User: Which surface of SufE, a cysteine desulfuration protein from Hyphomicrobiales, does this minibinder cover?

Target: MPGPNGDHDRTEAMSTIPEYLDALKARFPSGGDWGEKLAAVLAMEAELPMMPMEEKTPDTRFHGCQSQIWLVVGRDPETGRFVMKVDSDARIMRGLLAIAHGYYHDRMPEEIAAHPPILLRDAGLLDALAPSRANGFYRLLLHIHGLGSEMAARAKDQVA

Starting binder: NLSEEDRRFLREVKRFADELAKSDDAEARELARALDELIRLLISGKIGNKAEFKEKFEKRQGL

Structure prediction before any mutation:
């Protein structure tokens, strides 16, 4: 967690990706057994905002893994921040999606571009999953990172 | 006979299932029942190891 910050009111509502990762590592202690890791994932479900049912369509389906996942991304026109909605019918996947959401949602695209998902995987957060599901979730993270990076590249071209 | 690794995993899963079974959340209790079924299959040899356990569990959970 970041230290106290009374000097920057705008930054107090928003952690950085590295700060979020550090907070997440505290919730998933190394050396925890399978049940402890899965319990931590399930506890994350409450942090995932609900995706409106009308946005769960064939066009918003993500097809890179076996789980049923919907994903909608955009850019906040007022702030320039990457915004995303993501959901699944599977409770365990919803917990994992909450992690993906906290990691990338409401970030400047440039921050997203600078933080590929290997950093999240290397923290051991996917160790509870069988390899095929871990790989599928990682493919989702790669996809999201790619979208944010593309937005960062377009923004740089417009300003330069 | 289960390997030492599989026996350790079994203890971990049983502990987790027991915690879920005590939950006020009906979905958590259903998850506990799903785990208990798979525990029985692992003990009986109908599931061969920890890796197969995890795959079957995740498939049944819709992952």
């Amino acid at each position: 967690m970041p230290g106290p910050n009374g000097d920057h009111d705008r930054t107090e509502a928003m952690s950085t990706i590295p700060e979020y990762l550090d907070a997440l590592k505290a919730r998933f202690p190394s050396g925890g057994d399978w049940g402890e890791k899965l319990a931590a994932v399930l506890a994350m479900e409450a942090e995932l905002p609900m995706m409106p049912m009308e946005e769960k369509t064939p066009d918003t389906r993500f097809h890179g893994c076996q789980s049923q996942i919907w994903l909608v991304v955009g850019r906040d026109p007022e702030t320039g921040r990457f915004v995303m909605k993501v959901d699944s019918d599977a409770r365990i996947m919803r917990g994992l999606l909450a992690i993906a959401h906290g990691y990338y949602h409401d970030r400047m695209p440039e921050e997203i571009a600078a933080h590929p998902p290997i950093l999240l995987r290397d923290a051991g957060l996917l160790d509870a999953l069988a390899p095929s599901r871990a790989n599928g979730f990682y493919r989702l993270l790669l996809h999201i990172h790619g979208l944010g990076s593309e937005m960062a590249a377009r923004a740089k071209d417009q300003v330069a | 006979n289960l390997s030492e690794e599989d026996r350790r995993f079994l203890r971990e899963v049983k502990r987790f299932a027991d915690e879920l079974a005590k939950s006020d959340d009906a979905e958590a209790r259903e998850l506990a029942r799903a785990l208990d079924e798979l525990i029985r299959l692992l003990i009986s040899g109908k599931i061969g190891n920890k890796a197969e356990f995890k795959e079957k569990f995740e498939k049944r959970q819709g992952l």

Model: It covers a target patch formed by Asp33, Trp34, Gly35, Leu38 and Ala39, together with Arg91, Ile92 and the stretch from Leu129 to Arg133. All structures and outcomes here are computed predictions, not measurements. Each trial alters the best design so far and is compared with it.

User: The first trial is E55F/L63S. In the binder's third helix, Glu55 hydrogen-bonds to target Ser132 and forms a salt bridge with Arg133. Terminal Leu63 rests on target Ile92 and Arg133. What happens?

Model: Computed binding goes down sharply, and no reliable complex emerges. Phenylalanine cannot supply glutamate's polar bonds and serine offers little hydrophobic surface, so either could be responsible.

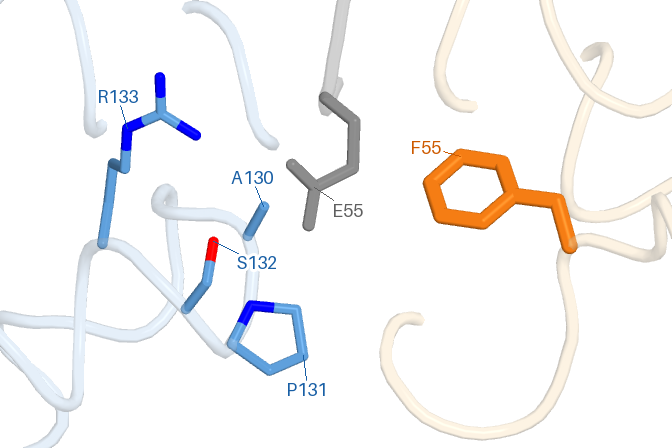
E55F overlaid on the earlier pose near target Ser132 and Arg133, with the old side chain gray, the new one orange and target residues blue. In every panel, a dashed line is a polar contact in that particular model; only those that persist from model to model count as bonds in the text.

User: What about E12D/F16M, in the first helix? Glu12 touches target Asp33 and hydrogen-bonds to the Trp34 backbone, while Phe16 covers Trp34, Gly35, Leu38 and Ala39.

Model: The pair is predicted to be strongly deleterious. Asp12 stays beside target Asp33 without the hydrogen bond, and Met16 loses Trp34. Binder Leu31 and Phe53 gain packing on target Leu42 and Trp34, apparently too little to compensate.

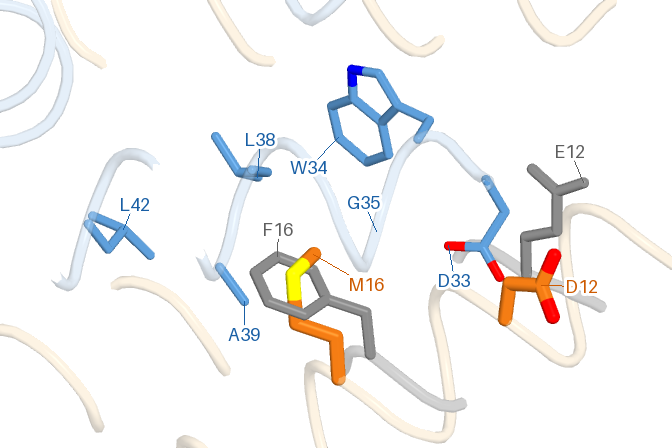
F16M and E12D beside target Asp33, Trp34, Leu38 and Ala39.

User: And L31F/E55R/K59L/L63F? Besides positions 55 and 63, this alters second-helix Leu31 and third-helix Lys59, which graze target Leu42 and Arg133 respectively.

Model: It underperforms badly in silico, with no dependable placement. Arginine at 55 would face target Arg133, plausibly turning attraction into repulsion.

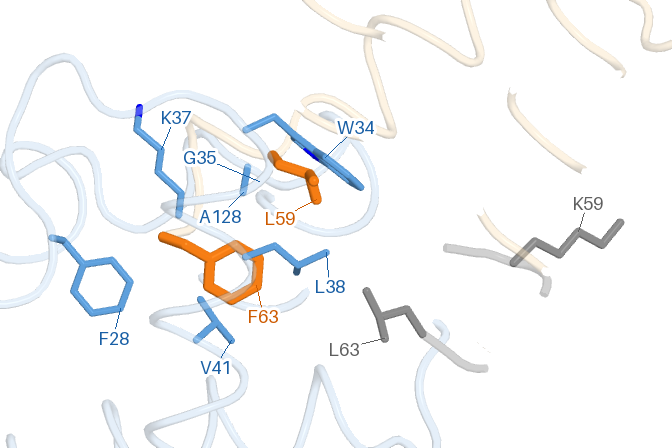
L63F and K59L overlaid on the earlier pose, with target Trp34, Lys37 and Leu38.

User: E12Y/E55I/F57V/L63Y also involves third-helix Phe57, which lies against target Trp34, Leu38 and Ile92. How does it fare?

Model: It is predicted to be very harmful, and the binder's position becomes uncertain. Valine may underfill the phenylalanine's space, while both glutamates give up their polar contacts.

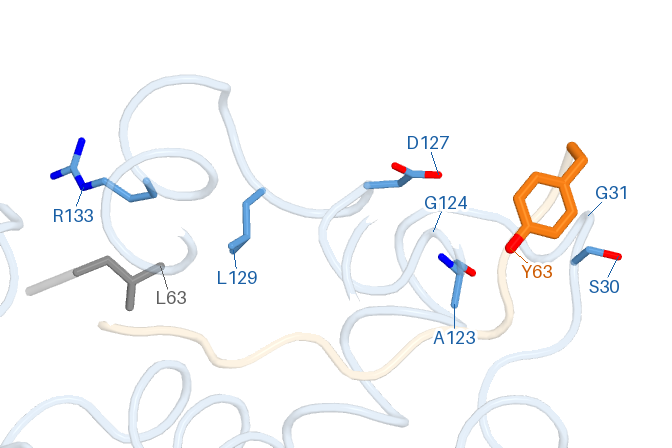
L63Y overlaid on the earlier pose, with target Asp127, Leu129 and Arg133.

User: Next is V13Y/D25Y/E55Q/F57R. Along with positions 55 and 57, it changes first-helix Val13, touching target Trp34, and loop residue Asp25, which pairs with target Arg91.

Model: Computed binding falls steeply, leaving no trustworthy pose. Arginine at 57 would bring charge into a hydrophobic patch, and tyrosine at 13 might crowd target Trp34.

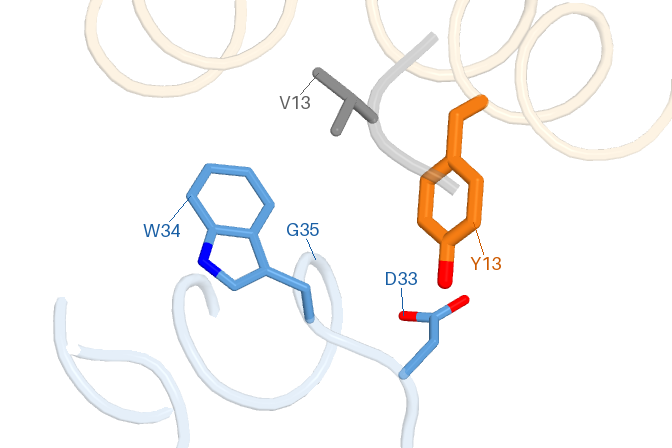
V13Y overlaid on the earlier pose beside target Asp33, Trp34 and Gly35.

User: What of E12D/F16E/L31F/E58D? The newly tested residue is third-helix Glu58, which contacts target Leu129, Ala130 and Arg133 and hydrogen-bonds to the Ala130 backbone.

Model: The variant underperforms by a wide margin, without a credible complex. A carboxylate at 16 probably suits target Leu38 and Ala39 poorly, and both aspartates have less reach than glutamate.

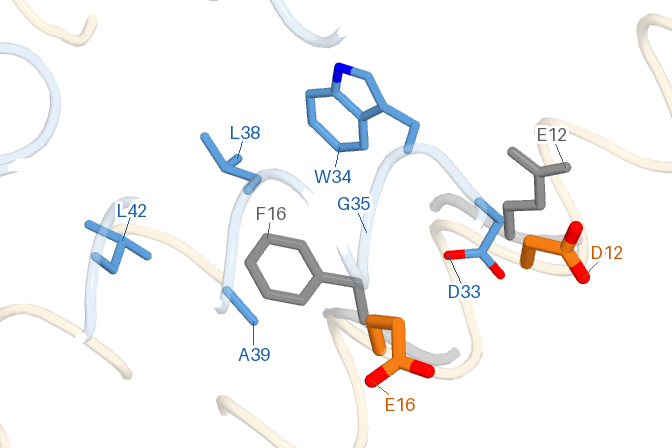
F16E and E12D overlaid on the earlier pose near target Asp33, Trp34 and Leu38.

User: How about F9I/K54I? First-helix Phe9 and third-helix Lys54 both lean on target Trp34, and Lys54 also meets Ala130.

Model: Together they are predicted to be highly deleterious, and the docking is unresolved. Altering both neighbors of the tryptophan may disturb its fit, though this does not condemn either change alone.

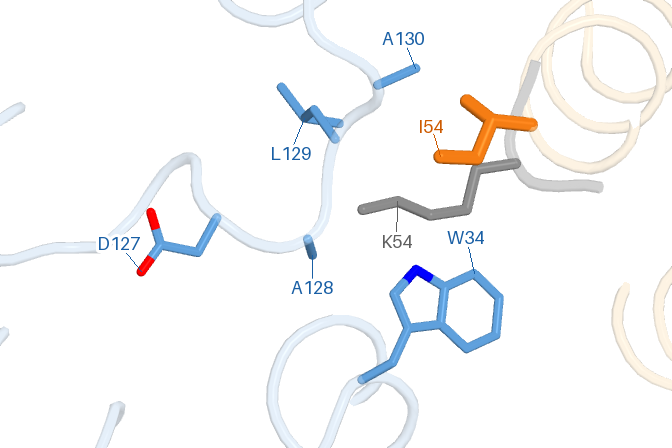
K54I overlaid on the earlier pose near target Trp34, Leu129 and Ala130.

User: F9L/F16Y/E27D/K54I changes Phe9, Phe16 and Lys54 around target Trp34, plus second-helix Glu27, which forms a salt bridge with target Arg91. The result?

Model: Computed binding drops heavily. No convincing pose is available to show which change matters, so the starting sequence remains the best design so far.

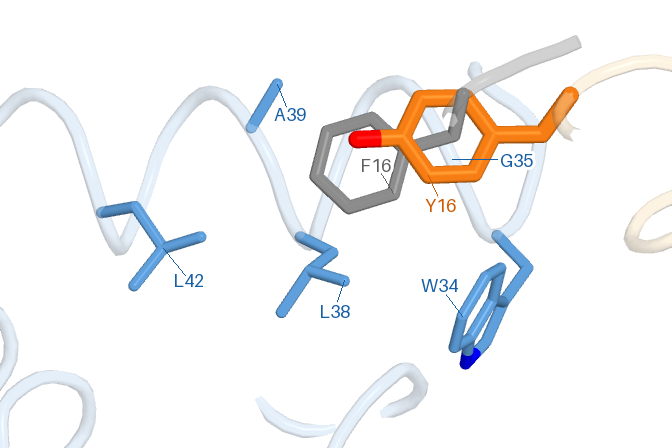
F16Y with target Trp34, Gly35, Leu38 and Ala39.

User: And D25S/E27D/L35M/F57S? Asp25 and Glu27 pair with target Arg91, while second-helix Leu35 and Phe57 press on target Trp34.

Model: This set is predicted to be severely harmful, with no settled binding mode. Serine at 57 removes a large hydrophobic ring, a plausible cause among several.

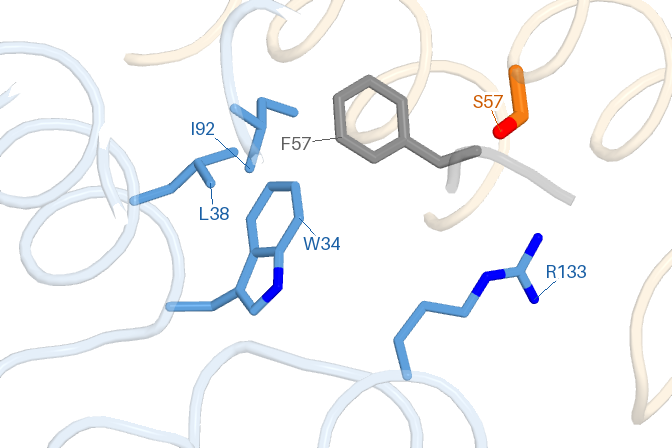
F57S overlaid on the earlier pose near target Trp34, Leu38 and Ile92.

User: Then comes G48K/K54I. Loop residue Gly48 has no consistent target contact, and Lys54 touches target Trp34 and Ala130.

Model: The pair is predicted to be beneficial and is carried forward. Ile54 keeps both partners, Lys48 makes no lasting contact, and binder Phe16 slips off Trp34. An uncharged hydrophobe may suit this spot better than lysine, but K54I also appeared in losing trials, so context or G48K may matter.

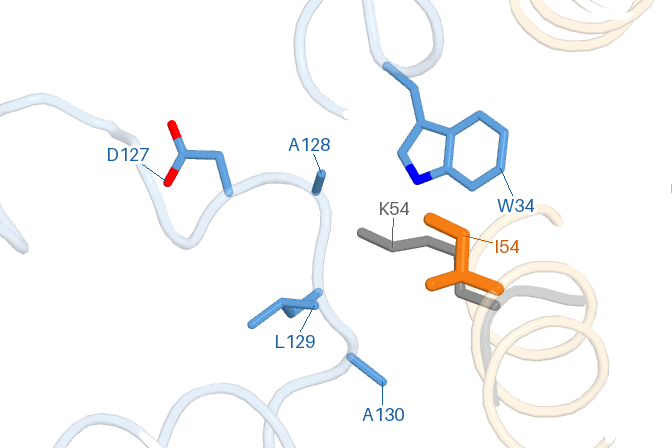
K54I beside target Trp34, Leu129 and Ala130.

User: What does E12D/F53M do? Glu12 sits against target Asp33, and third-helix Phe53 brushes target Trp34.

Model: It underperforms in silico and is dropped. Asp12 remains near the like-charged target Asp33, while Met53 has no stable contact. The shorter acid or the missing ring could explain the loss.

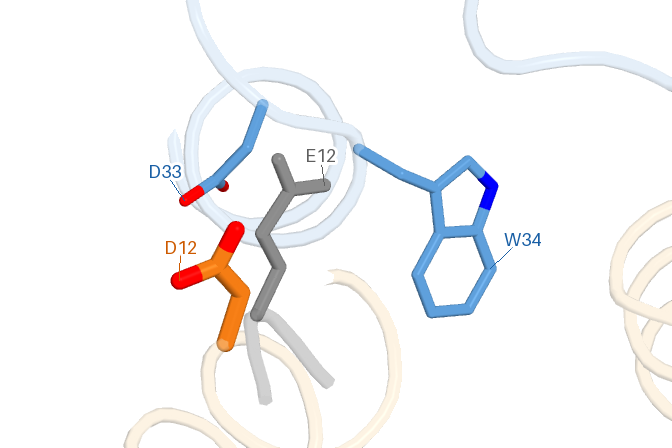
E12D beside target Asp33 and Trp34.

User: And E12F/A28Y/I54L/L63W? Second-helix Ala28 skims target Arg91. Glu12 meets target Asp33, Ile54 meets Trp34 and Ala130, and Leu63 meets Ile92 and Arg133.

Model: Computed binding goes far down, and the complex is no longer well defined. Three added aromatic side chains may be more than the interface can accommodate.

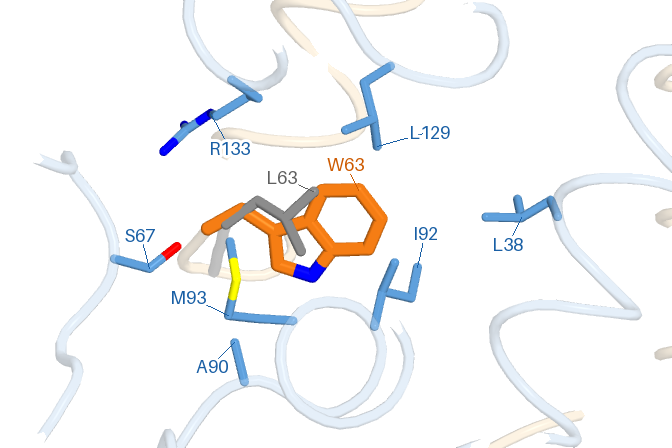
L63W with target Ala90, Ile92, Met93 and Arg133.

User: V13A/E27Q alters Val13, packed against target Trp34, and Glu27, salt-bridged to target Arg91. How does that compare?

Model: It outperforms in silico and becomes the best design so far. Ala13 and Gln27 only graze their partners, so the contacts do not explain the gain. Alanine's preference for helices may help, and this salt bridge appears dispensable.

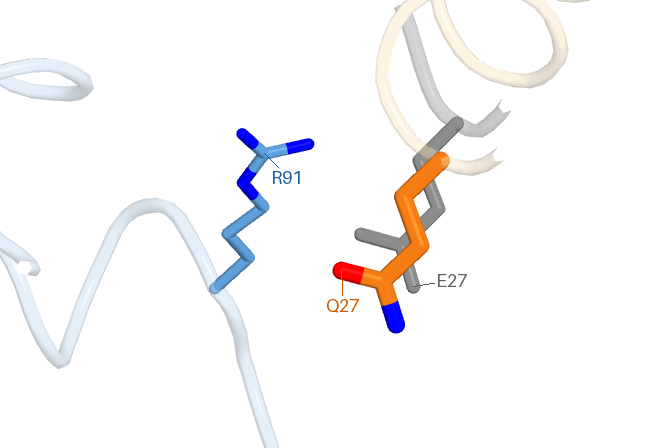
E27Q beside target Arg91.

User: What about D25Y/F53M/F57W/L63I? Asp25 pairs with target Arg91 and Phe53 now packs on Trp34. Phe57 spans target Trp34, Leu38 and Ile92, while Leu63 contacts Ile92 and Arg133.

Model: The combination is predicted to be strongly deleterious. Tyr25 and Met53 lack steady contacts, Trp57 loses target Ile92, and Ile63 trades Arg133 for a backbone hydrogen bond to Arg91. The first helix packs more on target Trp34, but binder Glu58 and Gln61 lose Leu129 and Ile92 respectively, suggesting a poorly seated third helix.

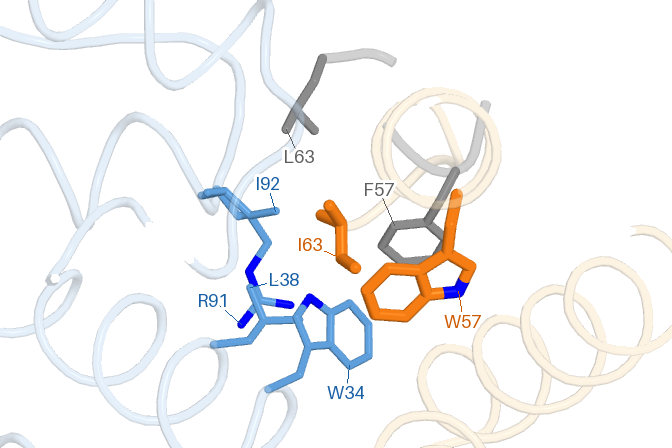
L63I and F57W near target Trp34, Leu38, Arg91 and Ile92, with the old binder overlaid on the new pose.

User: And E12I/E58D? These glutamates hydrogen-bond to the target backbone at Trp34 and Ala130 respectively, and Glu58 also lies against Leu129 and Arg133.

Model: Computed binding goes down substantially. Ile12 packs on target Asp33 and Trp34 but cannot make the side-chain hydrogen bond. Asp58 keeps its bond and gains a salt bridge to target Arg133, yet loses Leu129, while binder Phe57 leaves Ile92. Those losses seem to outweigh the new charge pair.

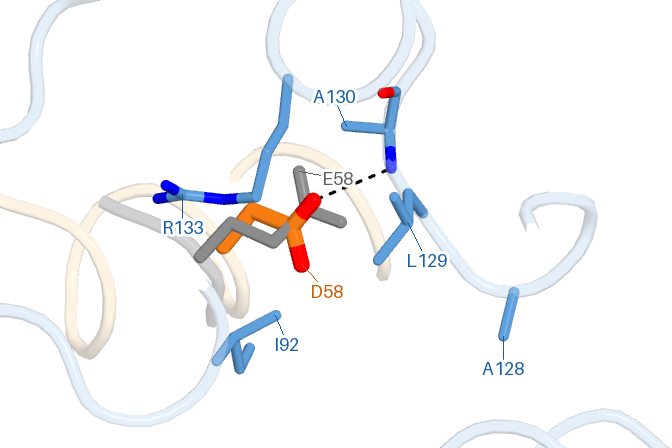
E58D near target Leu129, Ala130 and Arg133.

User: How does F9I/F16Y/L31M/G62N fare? Phe9 touches target Trp34, and Phe16 covers Gly35, Leu38 and Ala39. Leu31 grazes target Leu42, and Gly62, in the tail, skims Ser67 and Ala90.

Model: It is predicted to be helpful, and all four changes are kept. Ile9, Tyr16 and Met31 retain those contacts, while Asn62 has no steady partner. Binder Arg8 gains a hydrogen bond to the target Gly31 backbone, and binder Glu12 and Ala13 pack on Trp34. Binder Asp25, Phe53 and Phe57 lose target Arg91, Trp34 and Ile92 respectively. The first helix may sit better, although F9I and F16Y each featured in a losing trial on the starting design.

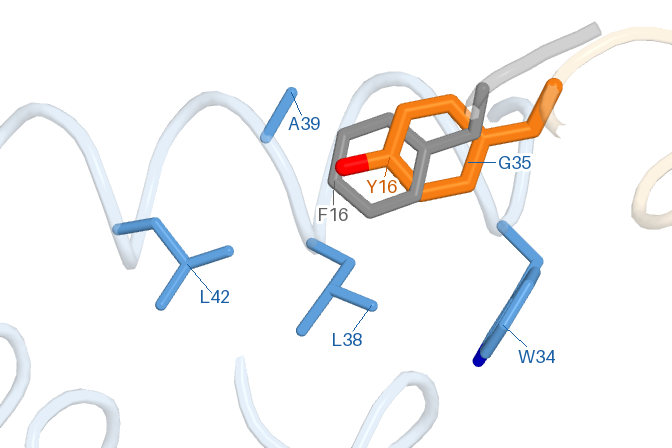
F16Y beside target Trp34, Gly35, Leu38 and Ala39.

User: And Q27D/S44G, in the second helix? Gln27 lightly touches target Arg91, and Ser44 has no regular target contact.

Model: The pair is predicted to be harmful and is discarded. Neither new residue holds a contact, so Asp27 does not restore the salt bridge. Both aspartate and glycine could weaken the helix.

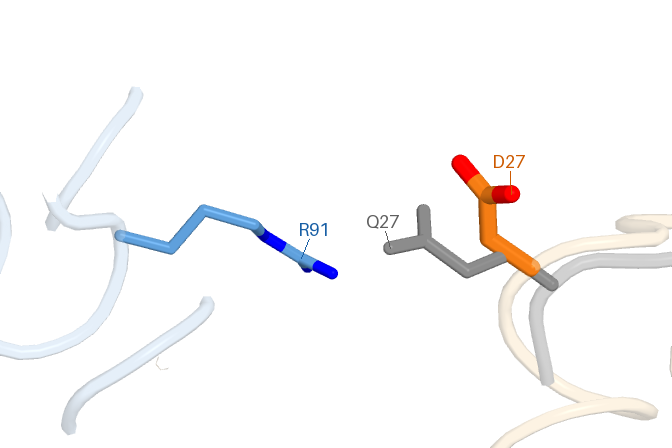
Q27D near target Arg91.

User: Which design is best overall?

Model: The one carrying F9I/V13A/F16Y/E27Q/L31M/G48K/K54I/G62N. It far outperforms the start in silico, with a confidently predicted interface.

Final binder: NLSEEDRRILREAKRYADELAKSDDAQAREMARALDELIRLLISGKIKNKAEFIEKFEKRQNL

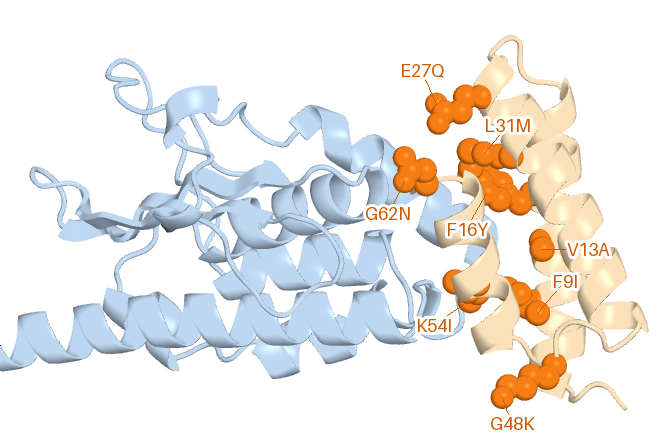
The final complex, with the target pale blue, the binder pale orange and side chains that differ from the start as orange spheres.

User: What does this target want from a binder?

Model: The predictions favor hydrophobic side chains around target Trp34, supplied by binder Ile9, a small Ala13, Leu35, Ile54 and Phe57. An aromatic ring at binder position 16 covers target Gly35, Leu38 and Ala39, and Leu63 rests on target Arg91 and Ile92.

They also favor glutamates at binder positions 12, 55 and 58. These hydrogen-bond to target Trp34, Ser132 and Ala130 respectively, and Glu58 pairs with Arg133. Binder Arg8 reaches the target backbone at Gly31 and Gly32, and binder Arg15 pairs with target Asp33. Salt bridges to target Arg91 appear optional.

The predictions argue against replacing those glutamates, even with aspartate, swapping out Phe57 or Leu63, or removing the ring at 16. Every trial combined changes, so these preferences are inferences and may depend on the surrounding sequence.